The starting design is a nanobody that sits against a mostly helical face of an HTH merR-type domain-containing protein from Lactobacillales.

Target sequence: MSERELRRNLAILPIGTVRELTLLTDRQIRYYEKNNLVHPERGKGGQRRFSLYDVDQLLKIKDYLEAGDSIKDIQEIFAKQQRKAQEKHNSQDALRRSLQSEFAKIGRFGVK

Starting nanobody: EVQLVESGGGLVQPGGSLTLSCAASGFTFGPDIMAWYRQAPGKKRELVAGVMVSGTTNYMDSVKGRFTISRDNAKNSVYLQMNSLRAEDTAVYYCAALVSSPGSTEYWGQGTLVTVSS

Structure prediction before any mutation:
């Protein structure tokens, strides 16, 4: 697994940063989580933490909705993508993600 | 050392067009997100448009349909095509890059001024 792939999946971004990067409201993000379209991790205080992968998924949701897809359509799109990715993937069980970073502030991108 | 250098700003009439460019150097591999922010006098800096290394884009509502962000991952460059410019688009435009890693930071250019005279 490349360093970029490891970093892409690090759940270090707080919700405030995600709101700035996606221009989504807190309510919209919670709604998408409720509908299983995004799966942030929870930090020690119970706060949501998002990865770059999560941000990318949220932006795709915005694009699909703008194109006229329903939440159900998007659920099927993501499910199909996961099945296709699983079929192409060889085992990556030899690779484990290491948390190489602690949560960090990231300024005007809204990442901290 | 990471550097972001913007170019392409200038004076333009309402309805005109400009293309902003940002060349990024000093990254081991390209940044995860590249974006354009702007700041008008007396206002907070705001996201105009962003693009993920994957190609996924995002735009603020007021520029959607008028501005197009693009990136060239081989050159680590990001561009903002601005069409149908309005007086409210007058601002200093900043190129920004994000790397999500230990000690992760955002990187900023010096800014380029866009003036849309009415």
């Amino acid at each position: 697994m490349s360093e970029r792939e490891l970093r892409r999946n690090l759940a270090i971004l707080p919700i405030g940063t995600v709101r700035e990067l996606t221009l989504l409201t807190d309510r919209q993000i919670r709604y998408y989580e409720k509908n299983n379209l995004v799966h942030p991790e929870r930090g020690k205080g119970g706060q949501r933490r998002f990865s770059l992968y999560d941000v990318d998924q949220l932006l795709k949701i915005k694009d699909y909705l703008e194109a006229g897809d329903s939440i159900k359509d998007i659920q099927e799109i993501f499910a199909k993508q996961q099945r296709k990715a699983q079929e192409k993937h060889n085992s990556q069980d030899a690779l484990r993600r290491s948390l190489q970073s602690e949560f960090a502030k990231i300024g005007r991108f809204g990442v901290k | 050392e990471v550097q972001l250098v913007e170019s392409g700003g200038g004076l333009v009439q309402p309805g005109g067009s400009l293309t902003l460019s940002c060349a990024a150097s000093g990254f081991t591999f390209g940044p995860d997100i590249m974006a354009w922010y702007r700041q008008a006098p007396g206002k907070k800096r705001e996201l105009v448009a962003g693009v993920m290394v994957s190609g996924t884009t995002n735009y603020m509502d007021s520029v959607k349909g008028r501005f197009t962000i693009s990136r060239d991952n081989a050159k680590n460059s990001v561009y903002l095509q601005m069409n149908s410019l309005r007086a409210e688009d007058t601002a200093v435009y900043y190129c920004a890059a994000l790397v999500s890693s230990p000690g992760s930071t955002e990187y900023w250019g010096q800014g380029t001024l866009v003036t849309v005279s009415s």

Residues are numbered sequentially along each chain, not by an antibody scheme. All structures and binding effects here are computed rather than measured.

In the nanobody's CDR1 loop, Asp32 forms salt bridges with target Arg4 and Arg7, and the Gly30 backbone hydrogen-bonds to Arg4. In CDR2, Met52 lies across target Leu52, Val55, Asp56 and Leu59, while Ser54 and Thr56 hydrogen-bond to that aspartate. Binder Asn58 hydrogen-bonds to target Lys62 and the backbone of Leu21 and Thr22, and rests against Thr22 and Leu59. CDR3 touches target Arg7 and Leu52. From the framework, Leu47 meets target Leu21 and Leu23, and Lys64 pairs with target Glu66. This design is the first baseline. Each candidate changes nanobody residues in the current baseline and is compared with it.

The first candidate is Asp32Met + Glu106Gln. Asp32 pairs with the target arginines and touches Leu52, whereas Glu106 has no steady partner. Predicted binding is far weaker, and no reliable pose emerges. Losing the negative charge beside the arginines is a plausible cause, though the changes are not separated.

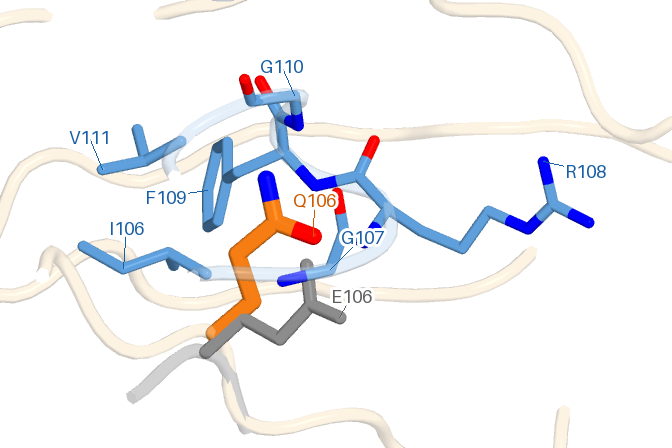
Glu106Gln is overlaid on the earlier pose near target Arg108 and Phe109, with the old side chain gray, the new one orange and target residues blue. Here and below, any dashes link polar atoms that lie close in one sampled model; a bond that most other predictions lack is treated as absent in the text.

Asn58Trp + Ala97Ile replaces the asparagine bonded to target Leu21, Thr22 and Lys62, along with a CDR3 alanine that makes no consistent contact. The result is a large predicted loss, with the nanobody's placement uncertain. Tryptophan probably cannot reproduce the bonds of a small amide, which both donates and accepts hydrogen bonds.

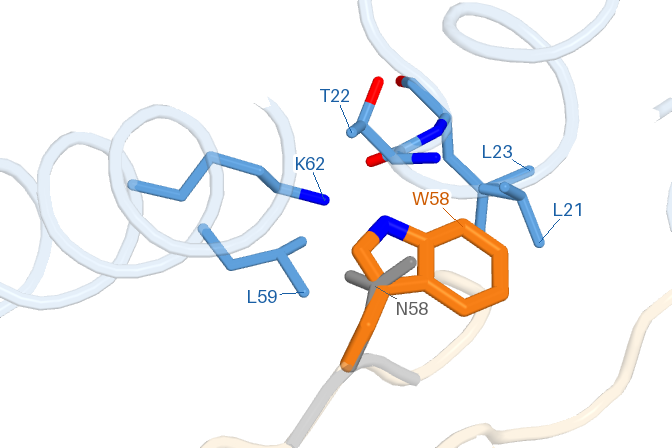
Asn58Trp is overlaid on the earlier pose beside target Leu21, Thr22 and Lys62.

Asp32Pro + Asn58Ser alters both the partner of target Arg4 and Arg7 and the partner of target Lys62. It comes out far behind in the prediction, without a dependable pose. Proline is uncharged and constrains the loop, and serine has less reach than asparagine, so either could be responsible.

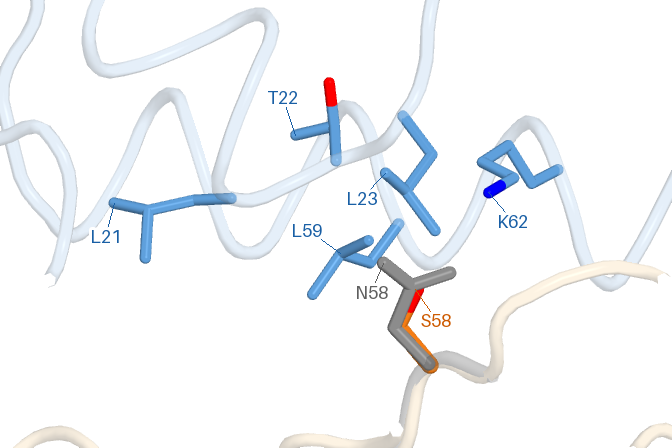
Asn58Ser appears on the earlier pose with target Leu21, Thr22 and Lys62.

Next is Thr56Asp + Asn58Ser + Ser101Trp. Thr56 touches target Asp56 and Leu59, Asn58 bonds to the target backbone, and Ser101 leans on target Arg7. The modelled interaction gets much weaker, and its geometry is unresolved. One possible contributor is repulsion between the new aspartate and target Asp56.

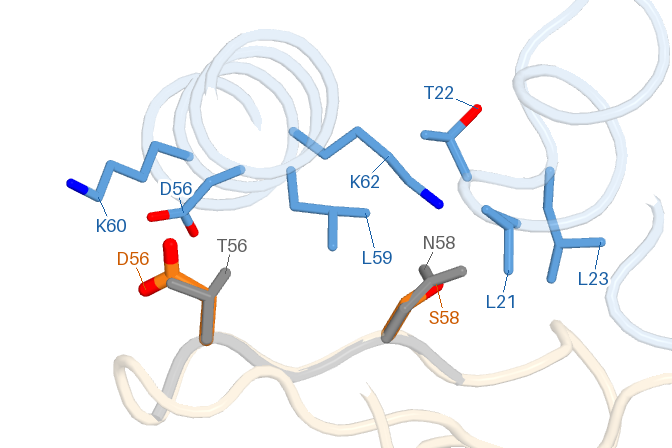
Thr56Asp + Asn58Ser is placed on the earlier pose near target Thr22, Asp56, Leu59 and Lys62.

Asn58Gly + Val99Tyr changes the residue bonded to target Leu21, Thr22 and Lys62, plus a valine that grazes target Arg7. This candidate is expected to be a far weaker binder and cannot be placed reliably. Glycine has no side chain to supply the amide's bonds, although the tyrosine may also matter.

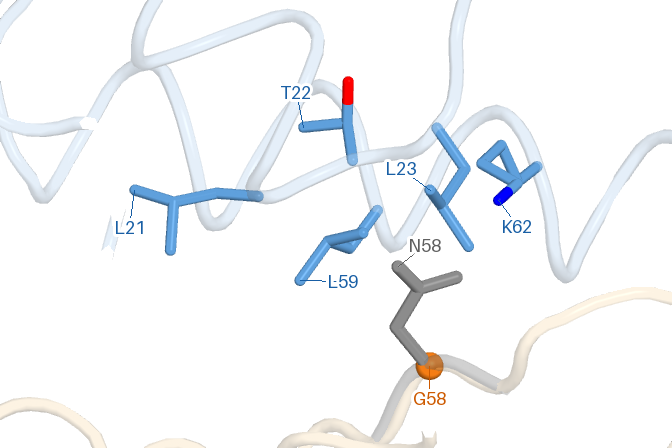
Asn58Gly is shown on the earlier pose among target Leu21, Thr22, Leu59 and Lys62.

Phe29Tyr + Gly30Val acts on CDR1, where Phe29 rests on target Glu3 and Gly30 bonds to target Arg4. Predicted binding is essentially unchanged, so the baseline stays. Tyr29 lies against target Arg7, and Val30 keeps the bond to Arg4, which uses its backbone. Elsewhere, Asp32 loses its salt bridge to target Arg7 and Asn58 its packing against target Thr22, so the gains and losses may cancel.

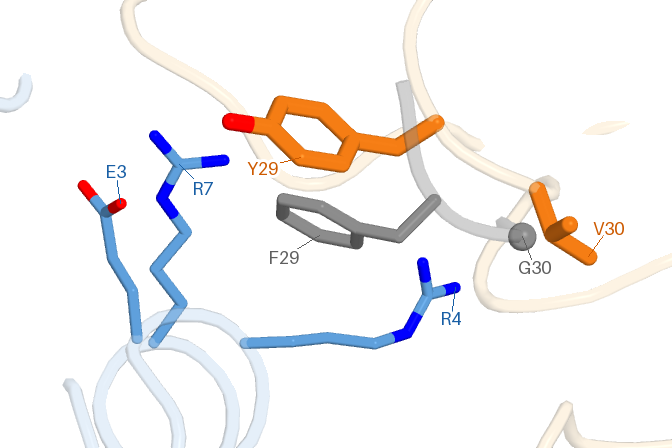
Phe29Tyr + Gly30Val is shown with target Glu3, Arg4 and Arg7.

Thr57Tyr replaces a CDR2 residue that only brushes target Leu59. It comes out behind in the prediction, with no trustworthy pose. So faint an original contact does not explain the loss.

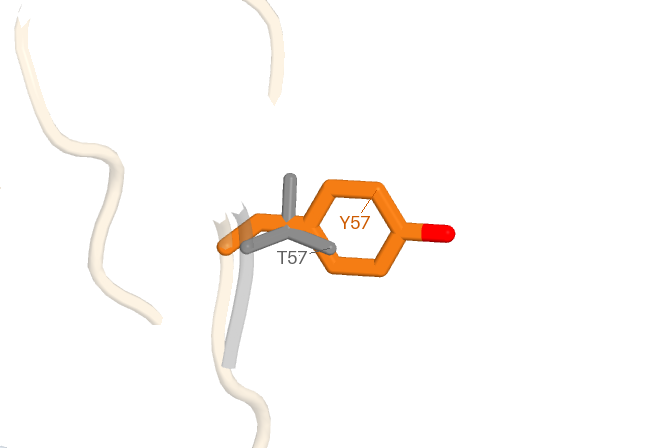
Thr57Tyr is shown with no target residue near enough to draw.

Asn58Tyr changes only the asparagine that bonds to target Lys62 and the Leu21 and Thr22 backbone. The predicted loss is large, and the pose is uncertain. Here the effect belongs to position 58 alone, suggesting that a hydroxyl on a long ring cannot stand in for a compact amide.

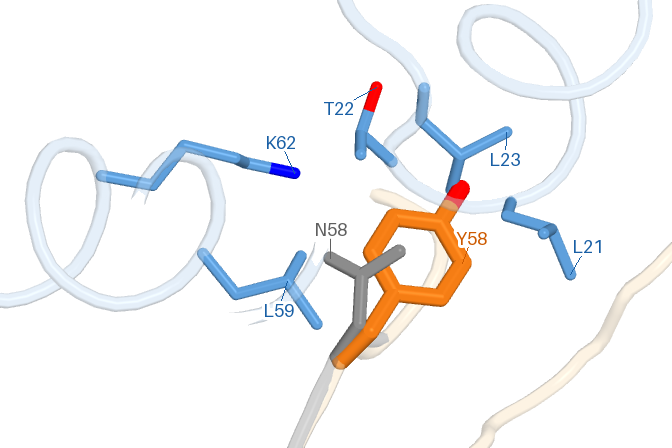
Asn58Tyr is overlaid on the earlier pose next to target Leu21, Thr22 and Lys62.

Val53Tyr replaces a CDR2 valine at the edge of contact with target Arg4. The modelled interaction gets much stronger, and this candidate becomes the baseline. Tyr53 lies against Arg4, and framework Tyr37 gains a hydrogen bond to target Glu20. The ring probably spans a gap that valine leaves open, and aromatic faces generally suit arginine's flat, positively charged end.

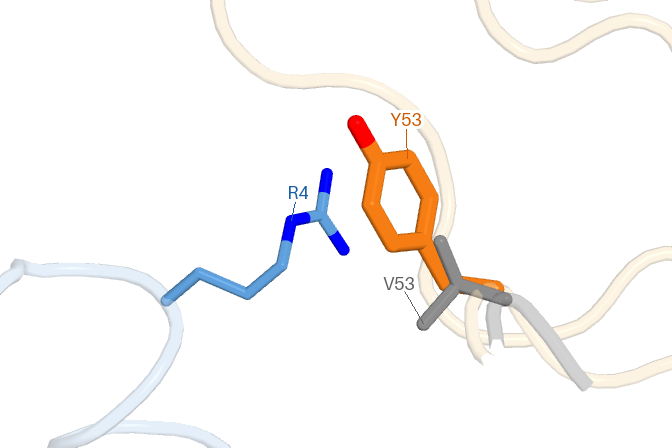
Val53Tyr is shown beside target Arg4.

With Tyr53 in place, the next candidate is Phe29Gly + Pro31Leu + Asn58Phe. Phe29 touches target Glu3, Pro31 skims target Arg4, and Asn58 holds its usual bonds. Predicted binding is much weaker, with no settled pose. Phenylalanine's side chain cannot make those bonds, and the other changes may loosen CDR1.

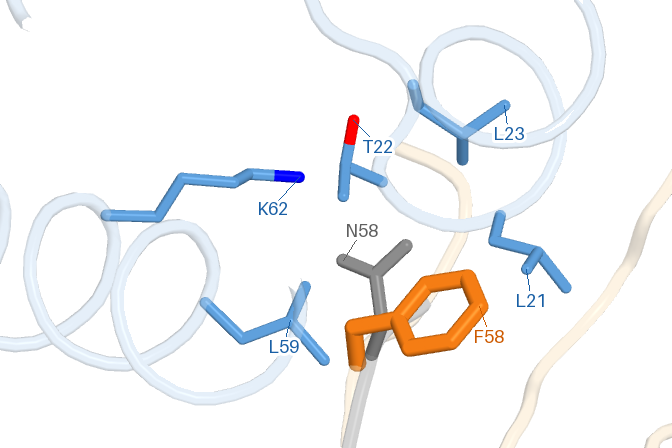
Asn58Phe is placed on the earlier pose near target Leu21, Thr22 and Lys62.

Asn58Tyr + Ser104Arg changes the partner of target Lys62 and a CDR3 serine that hardly reaches target Ile12. It falls far behind in the prediction, and its contacts cannot be assigned. Asn58Tyr alone has a similar effect on the starting design, so it probably suffices here.

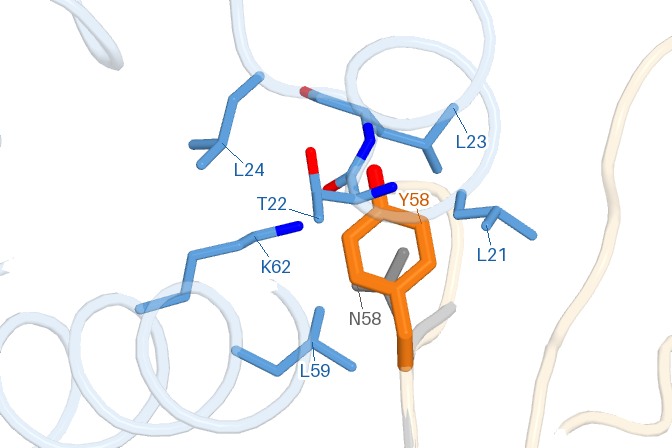
Asn58Tyr appears on the earlier pose with target Leu21 through Leu24, Leu59 and Lys62.

Asp32Tyr replaces the acid that meets target Arg4, Arg7 and Leu52. This single change brings a large predicted loss and leaves the pose in doubt. Although tyrosine suits Arg4 from position 53, position 32 appears to need a negative charge, and may also lack room for a ring.

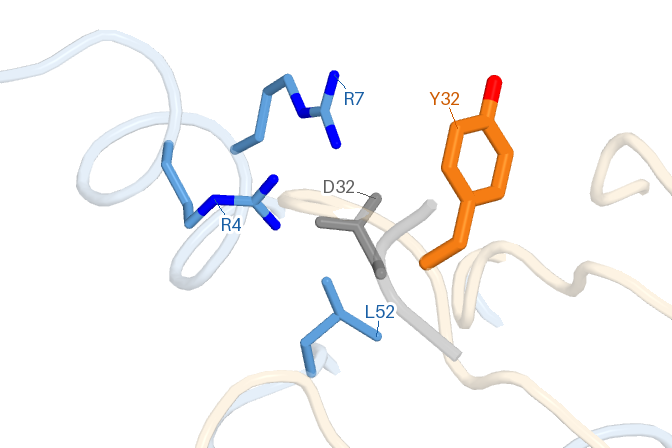
Asp32Tyr is overlaid on the earlier pose beside target Arg4, Arg7 and Leu52.

In Phe29Met + Asp32Gly + Leu98Asp, the original residues respectively touch target Glu3, pair with Arg4 and Arg7, and graze Leu13 and Leu21. The candidate is expected to be a much weaker binder, with no reliable placement. Removing the acid at 32 is a likely cause, and a charge near the target leucines may add to the cost.

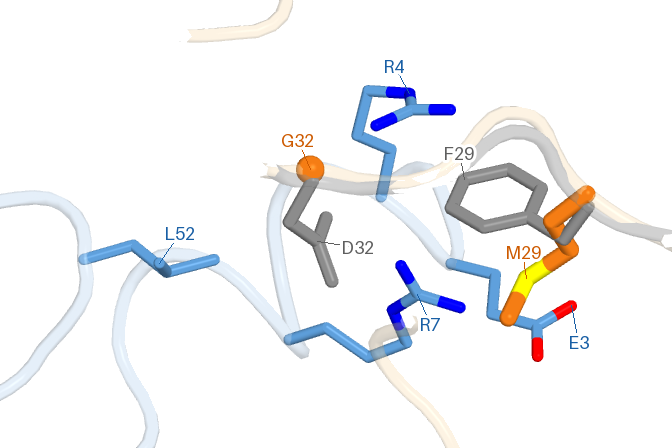
Phe29Met + Asp32Gly is placed on the earlier pose with target Glu3, Arg4, Arg7 and Leu52.

Asp32Glu + Ser54Thr + Leu98Val changes the acid paired with target Arg4 and Arg7, the serine bonded to target Asp56, and the leucine near target Leu13 and Leu21. It comes out ahead in the prediction, and all three changes join Tyr53 in the baseline.

Glu32 forms salt bridges with target Arg4 and Arg8 and rests against Arg8 and Leu52. Thr54 keeps the bond to Asp56, Val98 settles against Leu21, and binder Ser100 gains hydrogen bonds and packing with target Arg7. In exchange, Tyr37 loses its bond to target Glu20, and Met52 its packing against target Leu52 and Val55. Keeping the charge while extending its reach may help, but no single change can be credited.

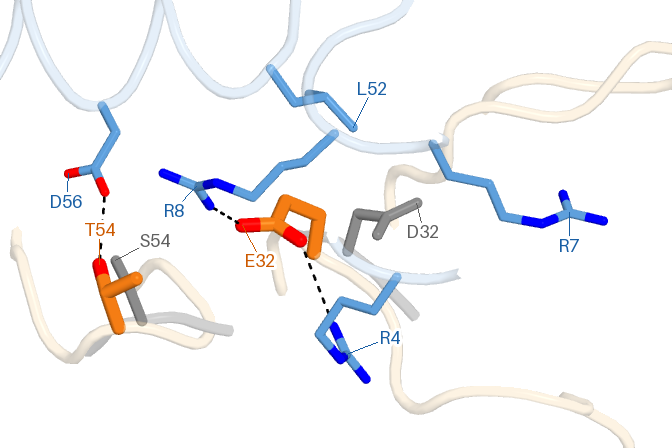
Asp32Glu + Ser54Thr is shown with target Arg4, Arg7, Arg8, Leu52 and Asp56.

Thr56His + Thr57Arg + Val98Met follows. Thr56 contacts target Asp56 and Leu59, Thr57 now brushes target Asp63, and Val98 sits on target Leu21. The modelled interaction gets far weaker. Yet His56 retains the threonine's contacts and adds target Lys60, Met98 still meets Leu21, and Arg57 has no steady partner. These contacts do not explain the loss.

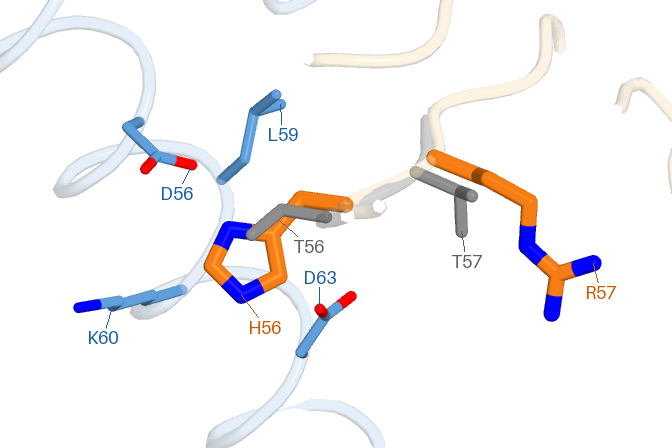
Thr56His + Thr57Arg is shown near target Asp56, Leu59, Lys60 and Asp63.

Glu32Tyr + Val98Phe puts rings in place of the glutamate paired with target Arg4 and Arg8 and the valine against target Leu21. Predicted binding is far weaker, and no clear pose results. This agrees with Asp32Tyr in pointing to the lost charge, while the phenylalanine's share is unknown.

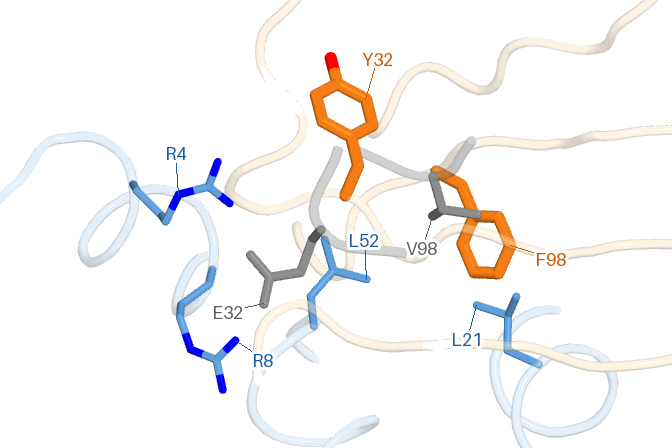
Glu32Tyr + Val98Phe is overlaid on the earlier pose near target Arg4, Arg8, Leu21 and Leu52.

Phe29Arg + Thr56Arg + Asn58Ile replaces residues that touch target Glu3, Asp56 and Lys62, respectively. A large predicted loss follows, with the arrangement unresolved. Isoleucine cannot supply the amide's hydrogen bonds, and any attraction between the new arginines and the target's acids seems insufficient to compensate.

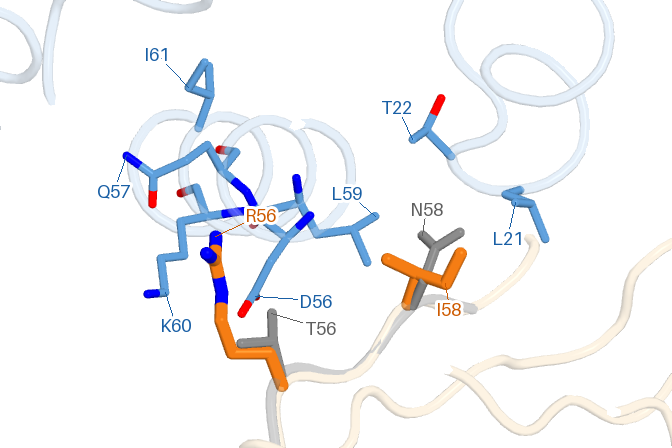
Thr56Arg + Asn58Ile appears on the earlier pose with target Leu21, Thr22, Asp56 and Leu59.

In Ile33Leu + Ser100Ala, the isoleucine lies against target Leu21 and Leu52, while the serine touches target Arg7 and bonds to it through both backbone and side chain. Predicted binding is stronger, and both changes enter the baseline. Leu33 keeps only the Leu21 contact. Ala100 retains the backbone bond and packing with Arg7, so the hydroxyl appears dispensable. A better fit is possible, but the contacts do not account for the gain.

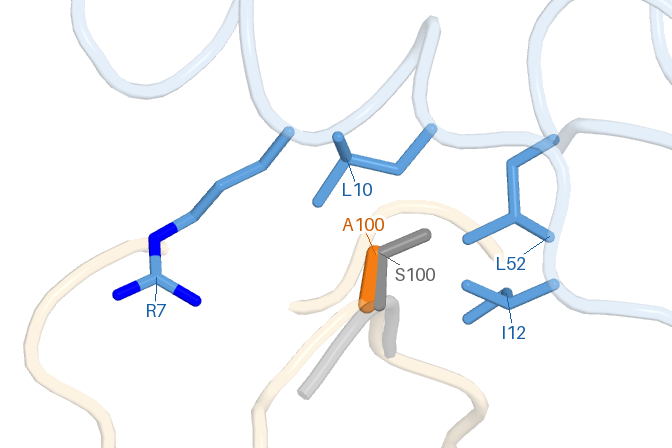
Ser100Ala is shown among target Arg7, Leu10, Ile12 and Leu52.

Glu32Asp + Tyr53Val restores two starting residues, where Glu32 pairs with target Arg4 and Arg8 and Tyr53 lies against Arg4. The modelled interaction gets weaker, so the baseline stays. Asp32 keeps target Arg8 and Leu52 but lacks the Arg4 salt bridge, and Val53 only grazes these arginines. Phe29 gains contact with target Arg7, while Met52 loses target Leu59. A looser hold on Arg4 is the likely reason.

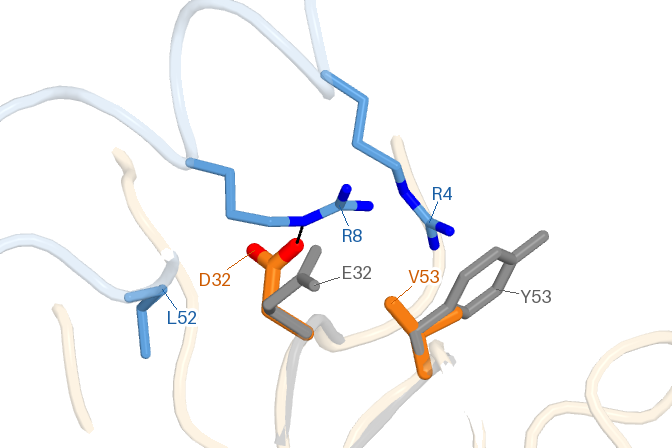
Glu32Asp + Tyr53Val is shown with target Arg4, Arg8 and Leu52, the earlier binder overlaid on the new pose.

The best design carries Asp32Glu + Ile33Leu + Val53Tyr + Ser54Thr + Leu98Val + Ser100Ala. Its interface is confidently modelled, and it is expected to be a far stronger binder than the start.

Final nanobody: EVQLVESGGGLVQPGGSLTLSCAASGFTFGPELMAWYRQAPGKKRELVAGVMYTGTTNYMDSVKGRFTISRDNAKNSVYLQMNSLRAEDTAVYYCAAVVASPGSTEYWGQGTLVTVSS

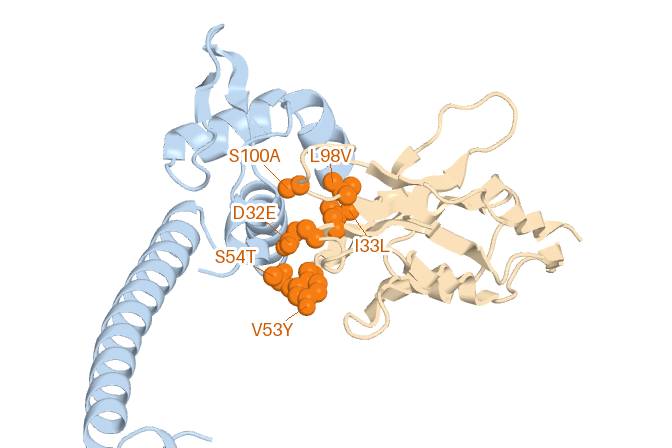
The whole final complex is shown with the target pale blue, the binder pale orange and side chains that differ from the start as orange spheres.

Against this target, the predictions favor a binder that meets the arginine patch with both charge and packing: an acid at position 32, glutamate in the best design, and tyrosine at 53 against target Arg4. That tyrosine is the only change to give a predicted gain on its own. They also favor asparagine at 58 for target Lys62 and the Leu21 and Thr22 backbone, and small hydroxyl side chains at 54 and 56 for target Asp56. Aliphatic residues at binder positions 33, 47 and 98 cover target Leu21, and alanine suffices at 100 beside target Arg7, though none of these is tested alone.

The predictions disfavor removing the charge at 32 or replacing Asn58, since every candidate that does either falls far behind. They also disfavor tyrosine at 57. Charged or bulky residues at 56, and aspartate, methionine or phenylalanine at 98, accompany predicted losses only alongside other changes, so the case for avoiding them is less certain.